# A nanobody against a Bacillota helix-turn-helix domain protein

The target was a helix-turn-helix domain protein from Bacillota.

Target sequence: MEDEKFVELCKLSKAGNKDALNKLILIFKPLLYQNSMIDGVFDEDLYQELNIKLIDCIKKFDFNCKDEILSCLDIKNEEK

Starting nanobody, numbered sequentially along its chain: QVQLQESGGGLVQAGGSLRLSCAVSGSDDDFFRMDWYRQAPGKQRELVASLLVYFGTKYADSVKGRFTITRDNAKNTVYLQMNSLKPEDTAVYYCHARDFGAEGPGEGYDYWGQGTQVTVSS

Computed backbone of the complex, before any changes:
């Protein structure tokens, strides 16, 4: 169910739906922020780098799922 | 303008349950992470639970198995179900959301509710 909604957003984004792409970006933002903490300190340069890479990763795959995008970013969905 | 409003706090006996609610107004679809924090007298504010839409939930060790965070997209509301309450859970509970924005690094705004008091008597 939840993964199906995510895949639908990816398909719409690939078809050129900008609202779907924007929603995908917003969905990942909390993880990008979380993965930009170095020793408990937020690193703005790393966060910016991950945001740029996210767009490339979304565009890279024809059939996306969360795990493929996370692997492309080299980040984890786990709190450290 | 975004506003967070907590409700559902009160006095409860140890072992009891409460459900906190956090209603978000002024924005419908901007938050993909919402959190509950708490602050006991004389202590620092601490993270209790987080909900990341599509990525799951996380809990402080002290509340795992007893507390559950959920979200109702239709009402733009986040809940904290608190079971098996202990006197140590006594605190002011705050709803928190961060607006990460669609663009730009480092730009974000933290929104806090005013808090709701939870008191667990022994």
């Amino acid at each position: 169910m939840e993964d199906e909604k995510f895949v639908e957003l990816c398909k719409l984004s690939k078809a050129g739906n900008k609202d779907a792409l924007n929603k995908l970006i917003l969905i990942f933002k909390p993880l990008l922020y979380q993965n930009s903490m170095i020793d408990g300190v937020f690193d703005e340069d790393l966060y910016q780098e991950l945001n740029i890479k996210l767009i490339d990763c979304i565009k890279k795959f024809d059939f996306n799922c969360k795990d493929e995008i996370l692997s492309c970013l080299d980040i984890k969905n786990e709190e450290k | 303008q975004v506003q967070l409003q907590e409700s559902g706090g009160g006095l409860v006996q140890a072992g009891g349950s409460l459900r906190l609610s956090c209603a978000v107004s002024g924005s419908d679809d901007d938050f993909f992470r919402m959190d509950w924090y708490r602050q006991a007298p004389g202590k620092q504010r601490e993270l209790v639970a987080s909900l990341l839409v599509y990525f799951g939930t996380k809990y402080a060790d002290s509340v795992k198995g007893r507390f559950t965070i959920t979200r109702d997209n239709a009402k733009n509301t986040v809940y904290l179900q608190m079971n098996s309450l202990k006197p140590e859970d006594t605190a002011v509970y705050y709803c928190h959301a961060r607006d990460f924005g669609a663009e730009g690094p480092g730009e974000g705004y933290d929104y806090w509710g005013q808090g709701t008091q939870v008191t667990v008597s022994s």

All structures and binding outcomes were computed predictions, not measurements.

## CDR2 and the surface around the target's Ile27

The first variant combined Y54K and F55Y in the binder's CDR2. Tyr54 had touched the target's Glu2 and Ile27 and made a backbone hydrogen bond to Lys66. Phe55 had lain against Ile27, Phe28, Leu31, Lys66, Leu70 and Asn77, its backbone hydrogen-bonded to Asn77. Upon these swaps, the complex was predicted to form far less readily than with the starting design, which remained the incumbent. No reliable pose emerged. A hydroxyl may have suited the largely hydrophobic surroundings of position 55 poorly, but the two effects could not be separated.

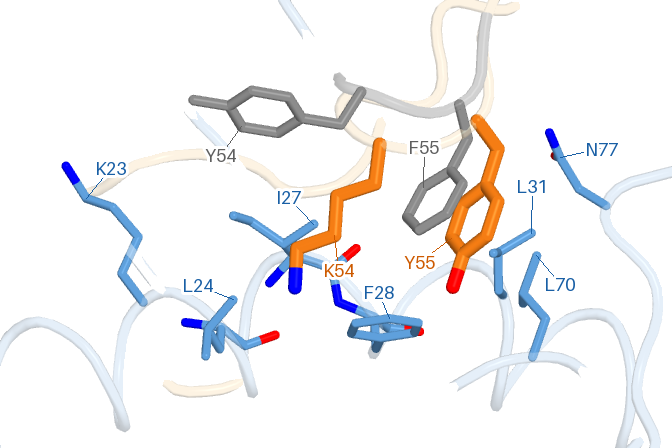
Y54K and F55Y are laid onto the earlier pose near the target's Ile27, Phe28 and Leu31, with old side chains gray, new ones orange and target residues blue. Only one of the repeated predictions is pictured each time, with dashes for its possible hydrogen bonds; the discussion ignores those that don't recur across predictions.

The next variant paired F55L, at that same hydrophobic patch, with R98L in CDR3, where Arg98 had rested on the target's Tyr33. The pair appeared in the model to render the binder less potent than the incumbent and was dropped. Its placement was uncertain. Leucine is shorter than arginine and lacks phenylalanine's flat ring, so either contact could have suffered.

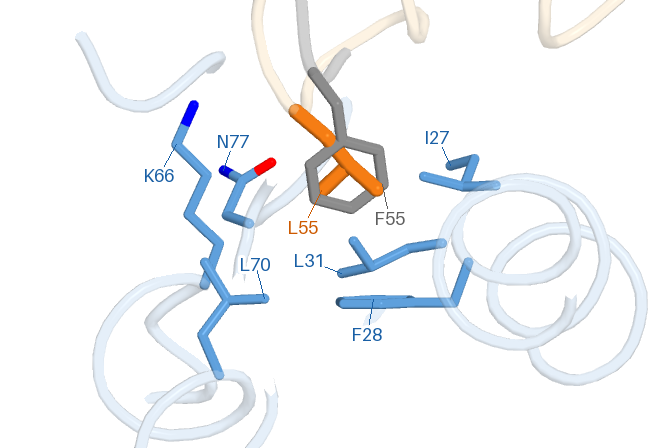
F55L is shown with the target's Ile27, Phe28, Leu31 and Leu70.

F55Y was then combined with F100Y, whose original CDR3 ring had covered the target's Lys29, Pro30 and Tyr33. This variant was predicted to lose affinity and was set aside. It had no dependable pose. Both swaps added a hydroxyl, which can be costly to bury without a hydrogen-bond partner.

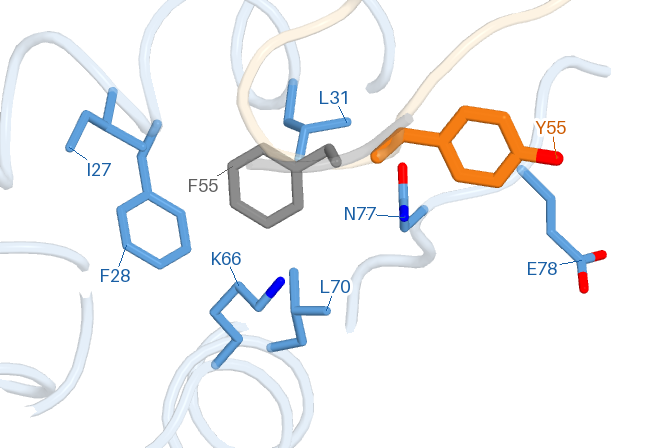
F55Y is laid onto the earlier pose beside the target's Ile27, Phe28, Leu31 and Asn77.

K58R changed a CDR2 lysine that had touched the target's Glu79. What happened to predicted binding was that it went up, and the variant became the incumbent. Arg58 hydrogen-bonded to the target's Gln34 and Asn77 while lying against Glu79 and Lys80. Its broad guanidinium group probably helped by linking a helix to the terminal loop while preserving the positive charge.

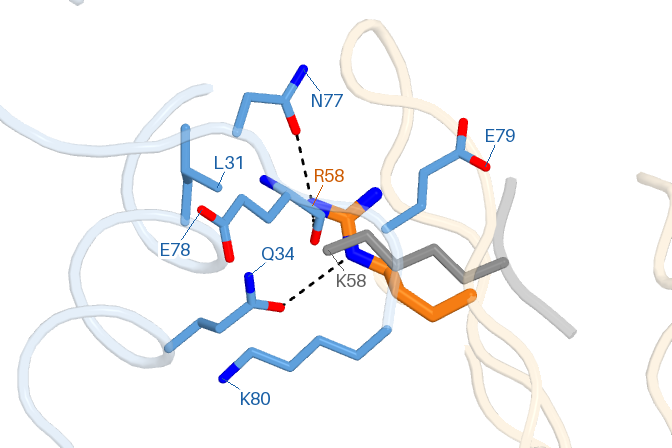
K58R is shown among the target's Gln34, Asn77, Glu79 and Lys80.

## CDR1, CDR3 and the stretch from Lys23 to Tyr33

In CDR1, F32Q replaced a ring that had sat on the target's Lys23, Leu26 and Ile27. With glutamine in place, predicted binding fell sharply, and the swap was rejected. The binder could not be placed with confidence. A polar amide was probably a poor cover for the leucine and isoleucine on this helical surface.

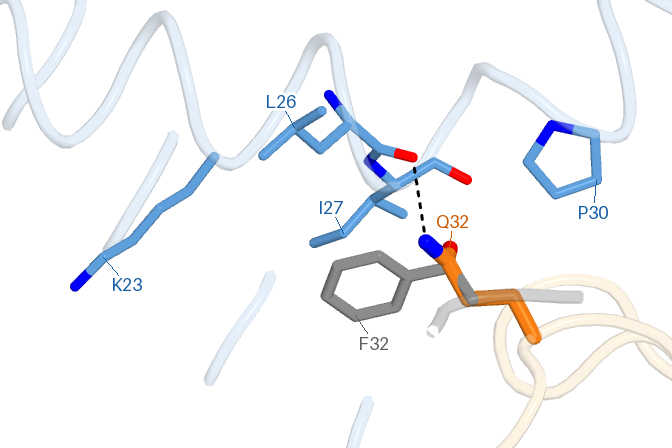
F32Q is shown beside the target's Lys23, Leu26 and Ile27.

G108P altered a CDR3 glycine with no consistent target contact. Relative to the incumbent, computed affinity was lowered, so glycine stayed. Pro108 reached the target's Tyr33, and the binder's Phe100 gained a backbone hydrogen bond to Lys29. However, the binder's Arg33 left the target's Pro30, and Arg58 lost its bond to Asn77. In this background, stiffening the loop may have shifted the binder enough to outweigh the gains.

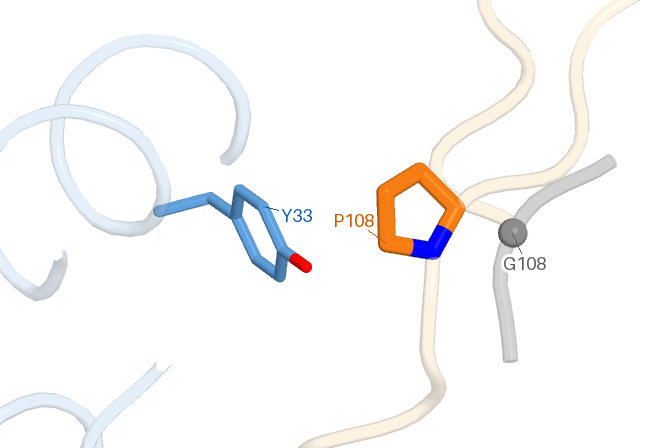
G108P is shown near the target's Tyr33, with the old binder laid onto the new pose.

D99T and G104Y together changed CDR3 residues that had no regular hold on the target. Upon these swaps, the modelled complex formed much less readily, and neither was kept. No trustworthy pose resulted, and the earlier contacts offered no explanation. Removing a charge or a flexible glycine might have altered the loop's shape.

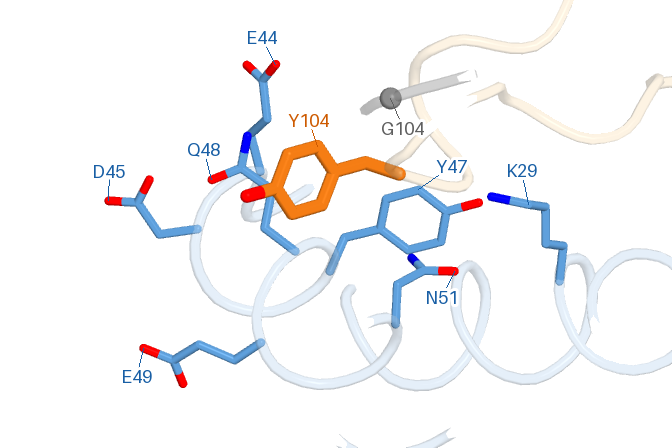
G104Y is laid onto the earlier pose near the target's Glu44, Tyr47 and Gln48.

Another CDR3 variant joined R98L to G101S. Arg98 had contacted the target's Tyr33, while Gly101 had only grazed Leu26. The swaps were predicted to render the binder far less potent, leaving the incumbent unchanged. The model settled on no convincing arrangement. Losing arginine's reach toward Tyr33 was a plausible cause, although this pair could not establish it.

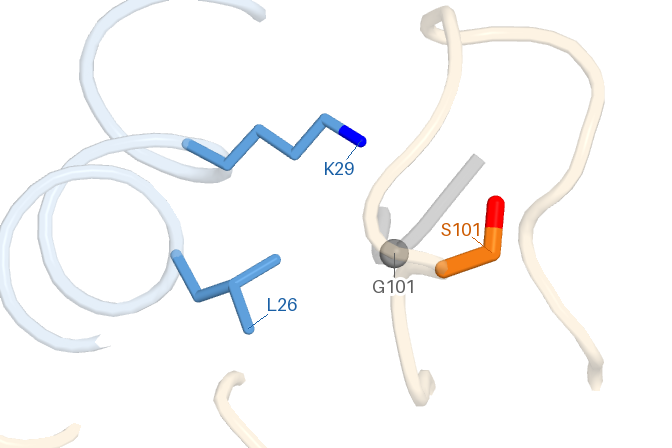
G101S is shown beside the target's Leu26 and Lys29.

G101S was next paired with R33Q in CDR1, where Arg33 had leaned on the target's Pro30. This variant was predicted to gain affinity, and both swaps joined Arg58 in the new incumbent. Gln33 retained the Pro30 contact, and Ser101 settled against Leu26. The binder's Thr57 also gained a backbone-to-backbone hydrogen bond with the target's Lys80, and its Glu107 met Phe42. Serine may have filled a small gap, and glutamine may have eased charge repulsion near the target's Lys29, but neither could be credited alone.

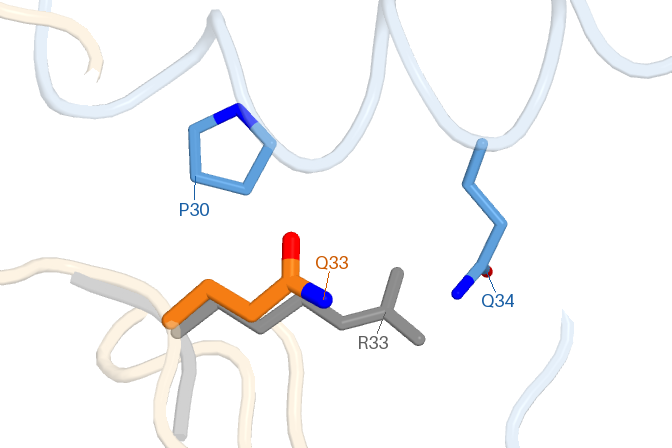
R33Q is shown with the target's Pro30 and Gln34.

R98L was then tested alone, again replacing the arginine that lay on the target's Tyr33. What happened to computed binding was that it went down, so Arg98 was retained. Leu98 made no lasting contact, and the binder's Glu107 lost the target's Phe42. Arginine's length and its ability to lie along an aromatic ring probably mattered, which also fitted both earlier variants containing this swap.

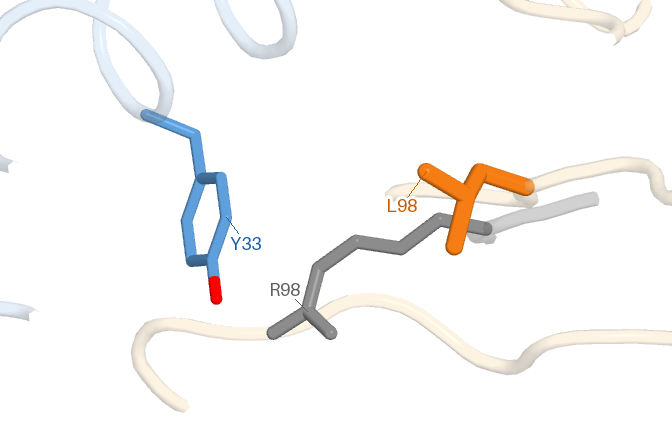
R98L is shown near the target's Tyr33.

## The hydrophobic patch and the Tyr33 face

V53S and F55L were combined in CDR2. Val53 had made no stable contact, whereas Phe55 had spanned the target's Ile27, Phe28, Leu31, Lys66 and Asn77. With both in place, predicted binding fell, and the variant was discarded. Ser53 only brushed Glu2 and Ile27. Leu55 kept the helical contacts but lost Asn77, including the backbone hydrogen bond. The binder's Arg58 regained the target's Glu79 but lost its bond to Gln34, while the Thr57 bond to Lys80 and the Glu107 contact with Phe42 disappeared. Leucine may have been too small to seat CDR2 fully, though serine could have contributed.

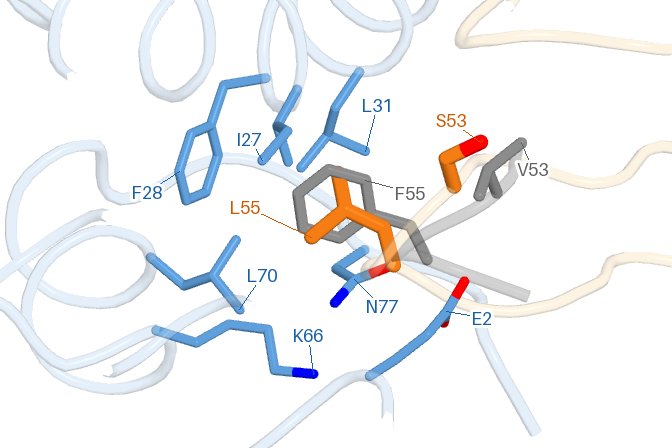
V53S and F55L are shown with the target's Glu2, Ile27, Leu31 and Asn77.

G108P returned, now in the binder carrying Gln33 and Ser101, where Gly108 still had no steady partner. Relative to the incumbent, predicted affinity was neither clearly raised nor lowered, and the swap was not adopted. Pro108 again met the target's Tyr33. The binder's Ser101 and Gly104 gained backbone hydrogen bonds to Lys29, and its Ala102 touched Asn22. Proline's cost thus seemed to depend on the surrounding sequence, and extra contacts did not guarantee a predicted gain.

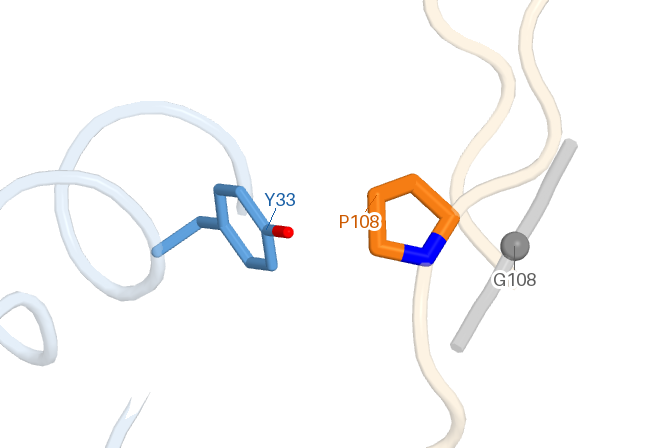
G108P is shown beside the target's Tyr33.

F100G and E107K came together in CDR3. Phe100 had covered the target's Lys29, Pro30 and Tyr33, and Glu107 had touched Phe42 and the like-charged Glu44. Upon these swaps, the complex was predicted to form less readily, and the incumbent stood. Gly100 merely skimmed Leu26 and Lys29, Lys107 found no consistent partner, and the binder's Arg98 lost the target's Tyr33. Removing the ring probably cost more than any relief of charge repulsion returned, although neither swap was isolated.

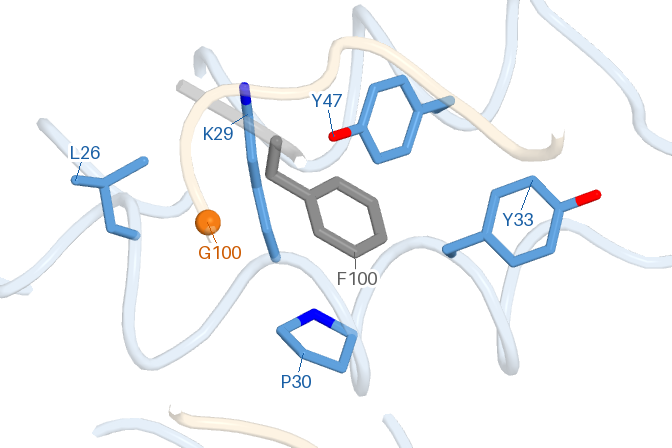
F100G is shown with the target's Leu26, Lys29, Pro30 and Tyr33.

F55Y was tried by itself, modifying the ring set among the target's Ile27, Phe28, Leu31, Lys66 and Asn77. This swap was predicted to render the binder much less potent and was rejected. No credible pose remained. Since only a hydroxyl had been added, the patch probably lacked the room or the polar partner to accommodate it.

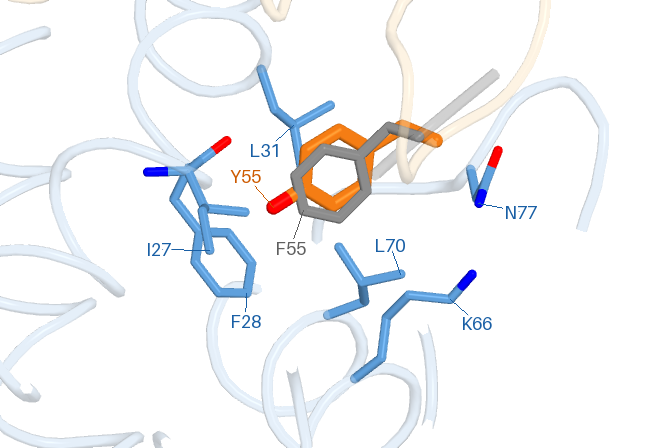
F55Y is shown among the target's Ile27, Phe28, Leu31 and Lys66.

## Charges and contacts around Lys23, Pro30 and the target's N-terminus

D30E lengthened a CDR1 aspartate that had formed a salt bridge with the target's Lys23. The variant was predicted to keep about the incumbent's affinity and was not carried forward. Glu30 had no persistent contact, which suggested that this salt bridge contributed little.

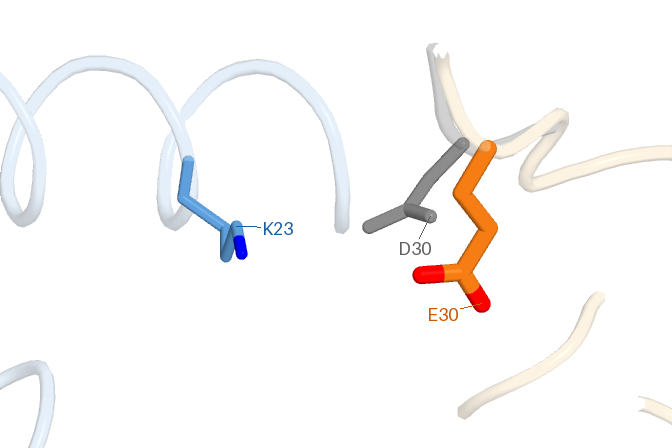
D30E is shown near the target's Lys23.

L52H in CDR2 was paired with F100K in CDR3. Leu52 had rested on the target's Pro30 and Leu31, and Phe100 on Lys29, Pro30 and Tyr33. What happened to modelled binding was that it dropped steeply, so both original residues stayed. The pose was unresolved. Both swaps brought polar groups to the nonpolar surface around Pro30, and the new lysine may also have been repelled by the target's Lys29.

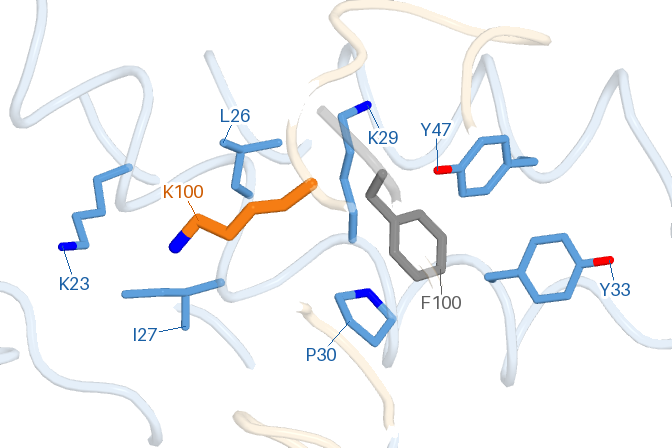
F100K is laid onto the earlier pose beside the target's Lys29, Pro30 and Tyr33.

F31I in CDR1 accompanied Y54K in CDR2. Phe31 had made no regular contact, while Tyr54 had touched the target's Glu2, Phe6 and Ile27, with a backbone hydrogen bond to Lys66. With these swaps in place, predicted binding rose, and the variant became the incumbent. Lys54 formed a salt bridge with Asp3, lay along Met1, Phe6 and Ile27, and kept the backbone bond. Ile31 stayed clear of the target, but the binder's Asp29 gained a backbone hydrogen bond to Lys23 and its Asp30 reached Leu26, while Glu107 lost Phe42.

Lysine plausibly suited this site by offering a hydrocarbon stem for packing and a positive tip for the acidic N-terminus, although F31I may have helped by reshaping CDR1. The predicted loss when Y54K was first tried probably reflected the accompanying F55Y.

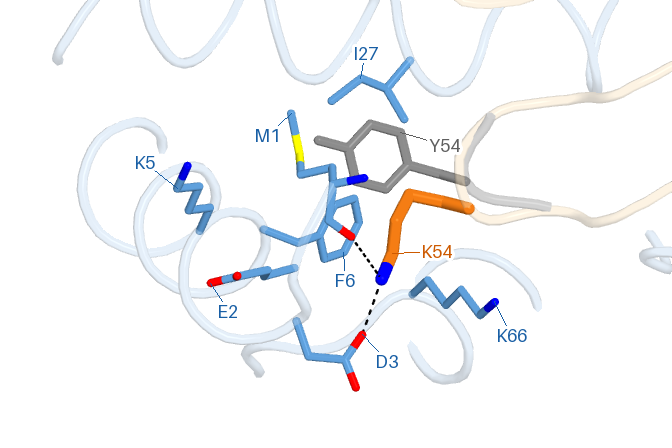
Y54K is shown with the target's Met1, Asp3, Phe6, Ile27 and Lys66.

F55Y was then combined with G56M. Phe55 had still occupied the target's patch around Ile27, Phe28, Leu31 and Leu70, and its CDR2 neighbour Gly56 had lightly touched Glu79. Relative to the incumbent, computed affinity was greatly lowered, and both swaps were discarded. The binder's position was again uncertain. The tyrosine hydroxyl could have accounted for this, though replacing glycine may also have strained the loop.

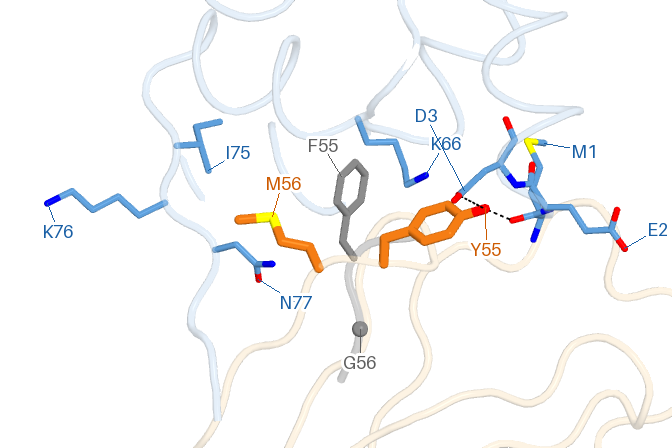
F55Y and G56M are shown near the target's Met1, Asp3, Lys66 and Asn77.

## What the target wanted from a binder

The best design carried F31I, R33Q, Y54K, K58R and G101S. It was predicted to bind far better than the starting nanobody, with moderate confidence in the modelled interface.

Final sequence: QVQLQESGGGLVQAGGSLRLSCAVSGSDDDIFQMDWYRQAPGKQRELVASLLVKFGTRYADSVKGRFTITRDNAKNTVYLQMNSLKPEDTAVYYCHARDFSAEGPGEGYDYWGQGTQVTVSS

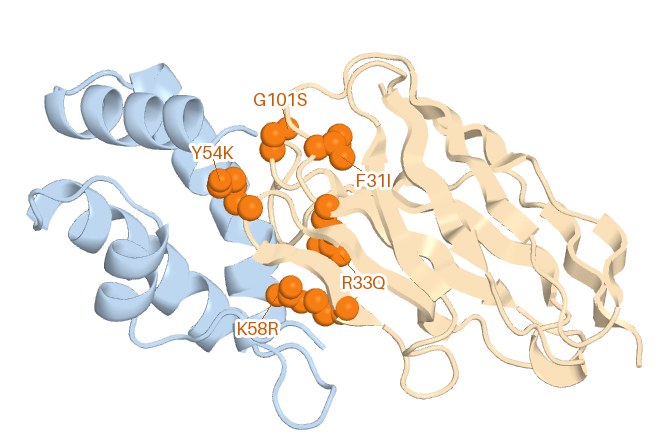
The whole final complex is shown with the target pale blue, the binder pale orange and side chains that differ from the start as orange spheres.

The predictions favored a hydrophobic centre on the target's helices. The clearest preferences were for the binder's Phe55 against Ile27, Phe28, Leu31 and Leu70, and its Phe32 against Leu26 and Ile27. Paired swaps also supported keeping Leu52 and Phe100 around the target's Pro30.

Around that centre, the predictions favored long, positively charged binder side chains: Arg58 bonding to Gln34 and Asn77, Arg98 lying on Tyr33 and, less certainly, Lys54 reaching Asp3. A neutral Gln33 over Pro30 and a small Ser101 against Leu26 were favored as a pair.

The changes to avoid, on these predictions, were tyrosine at binder position 55, glutamine at 32 and leucine at 98, and probably a smaller side chain at 55 or any loss of nonpolar cover at 52 and 100.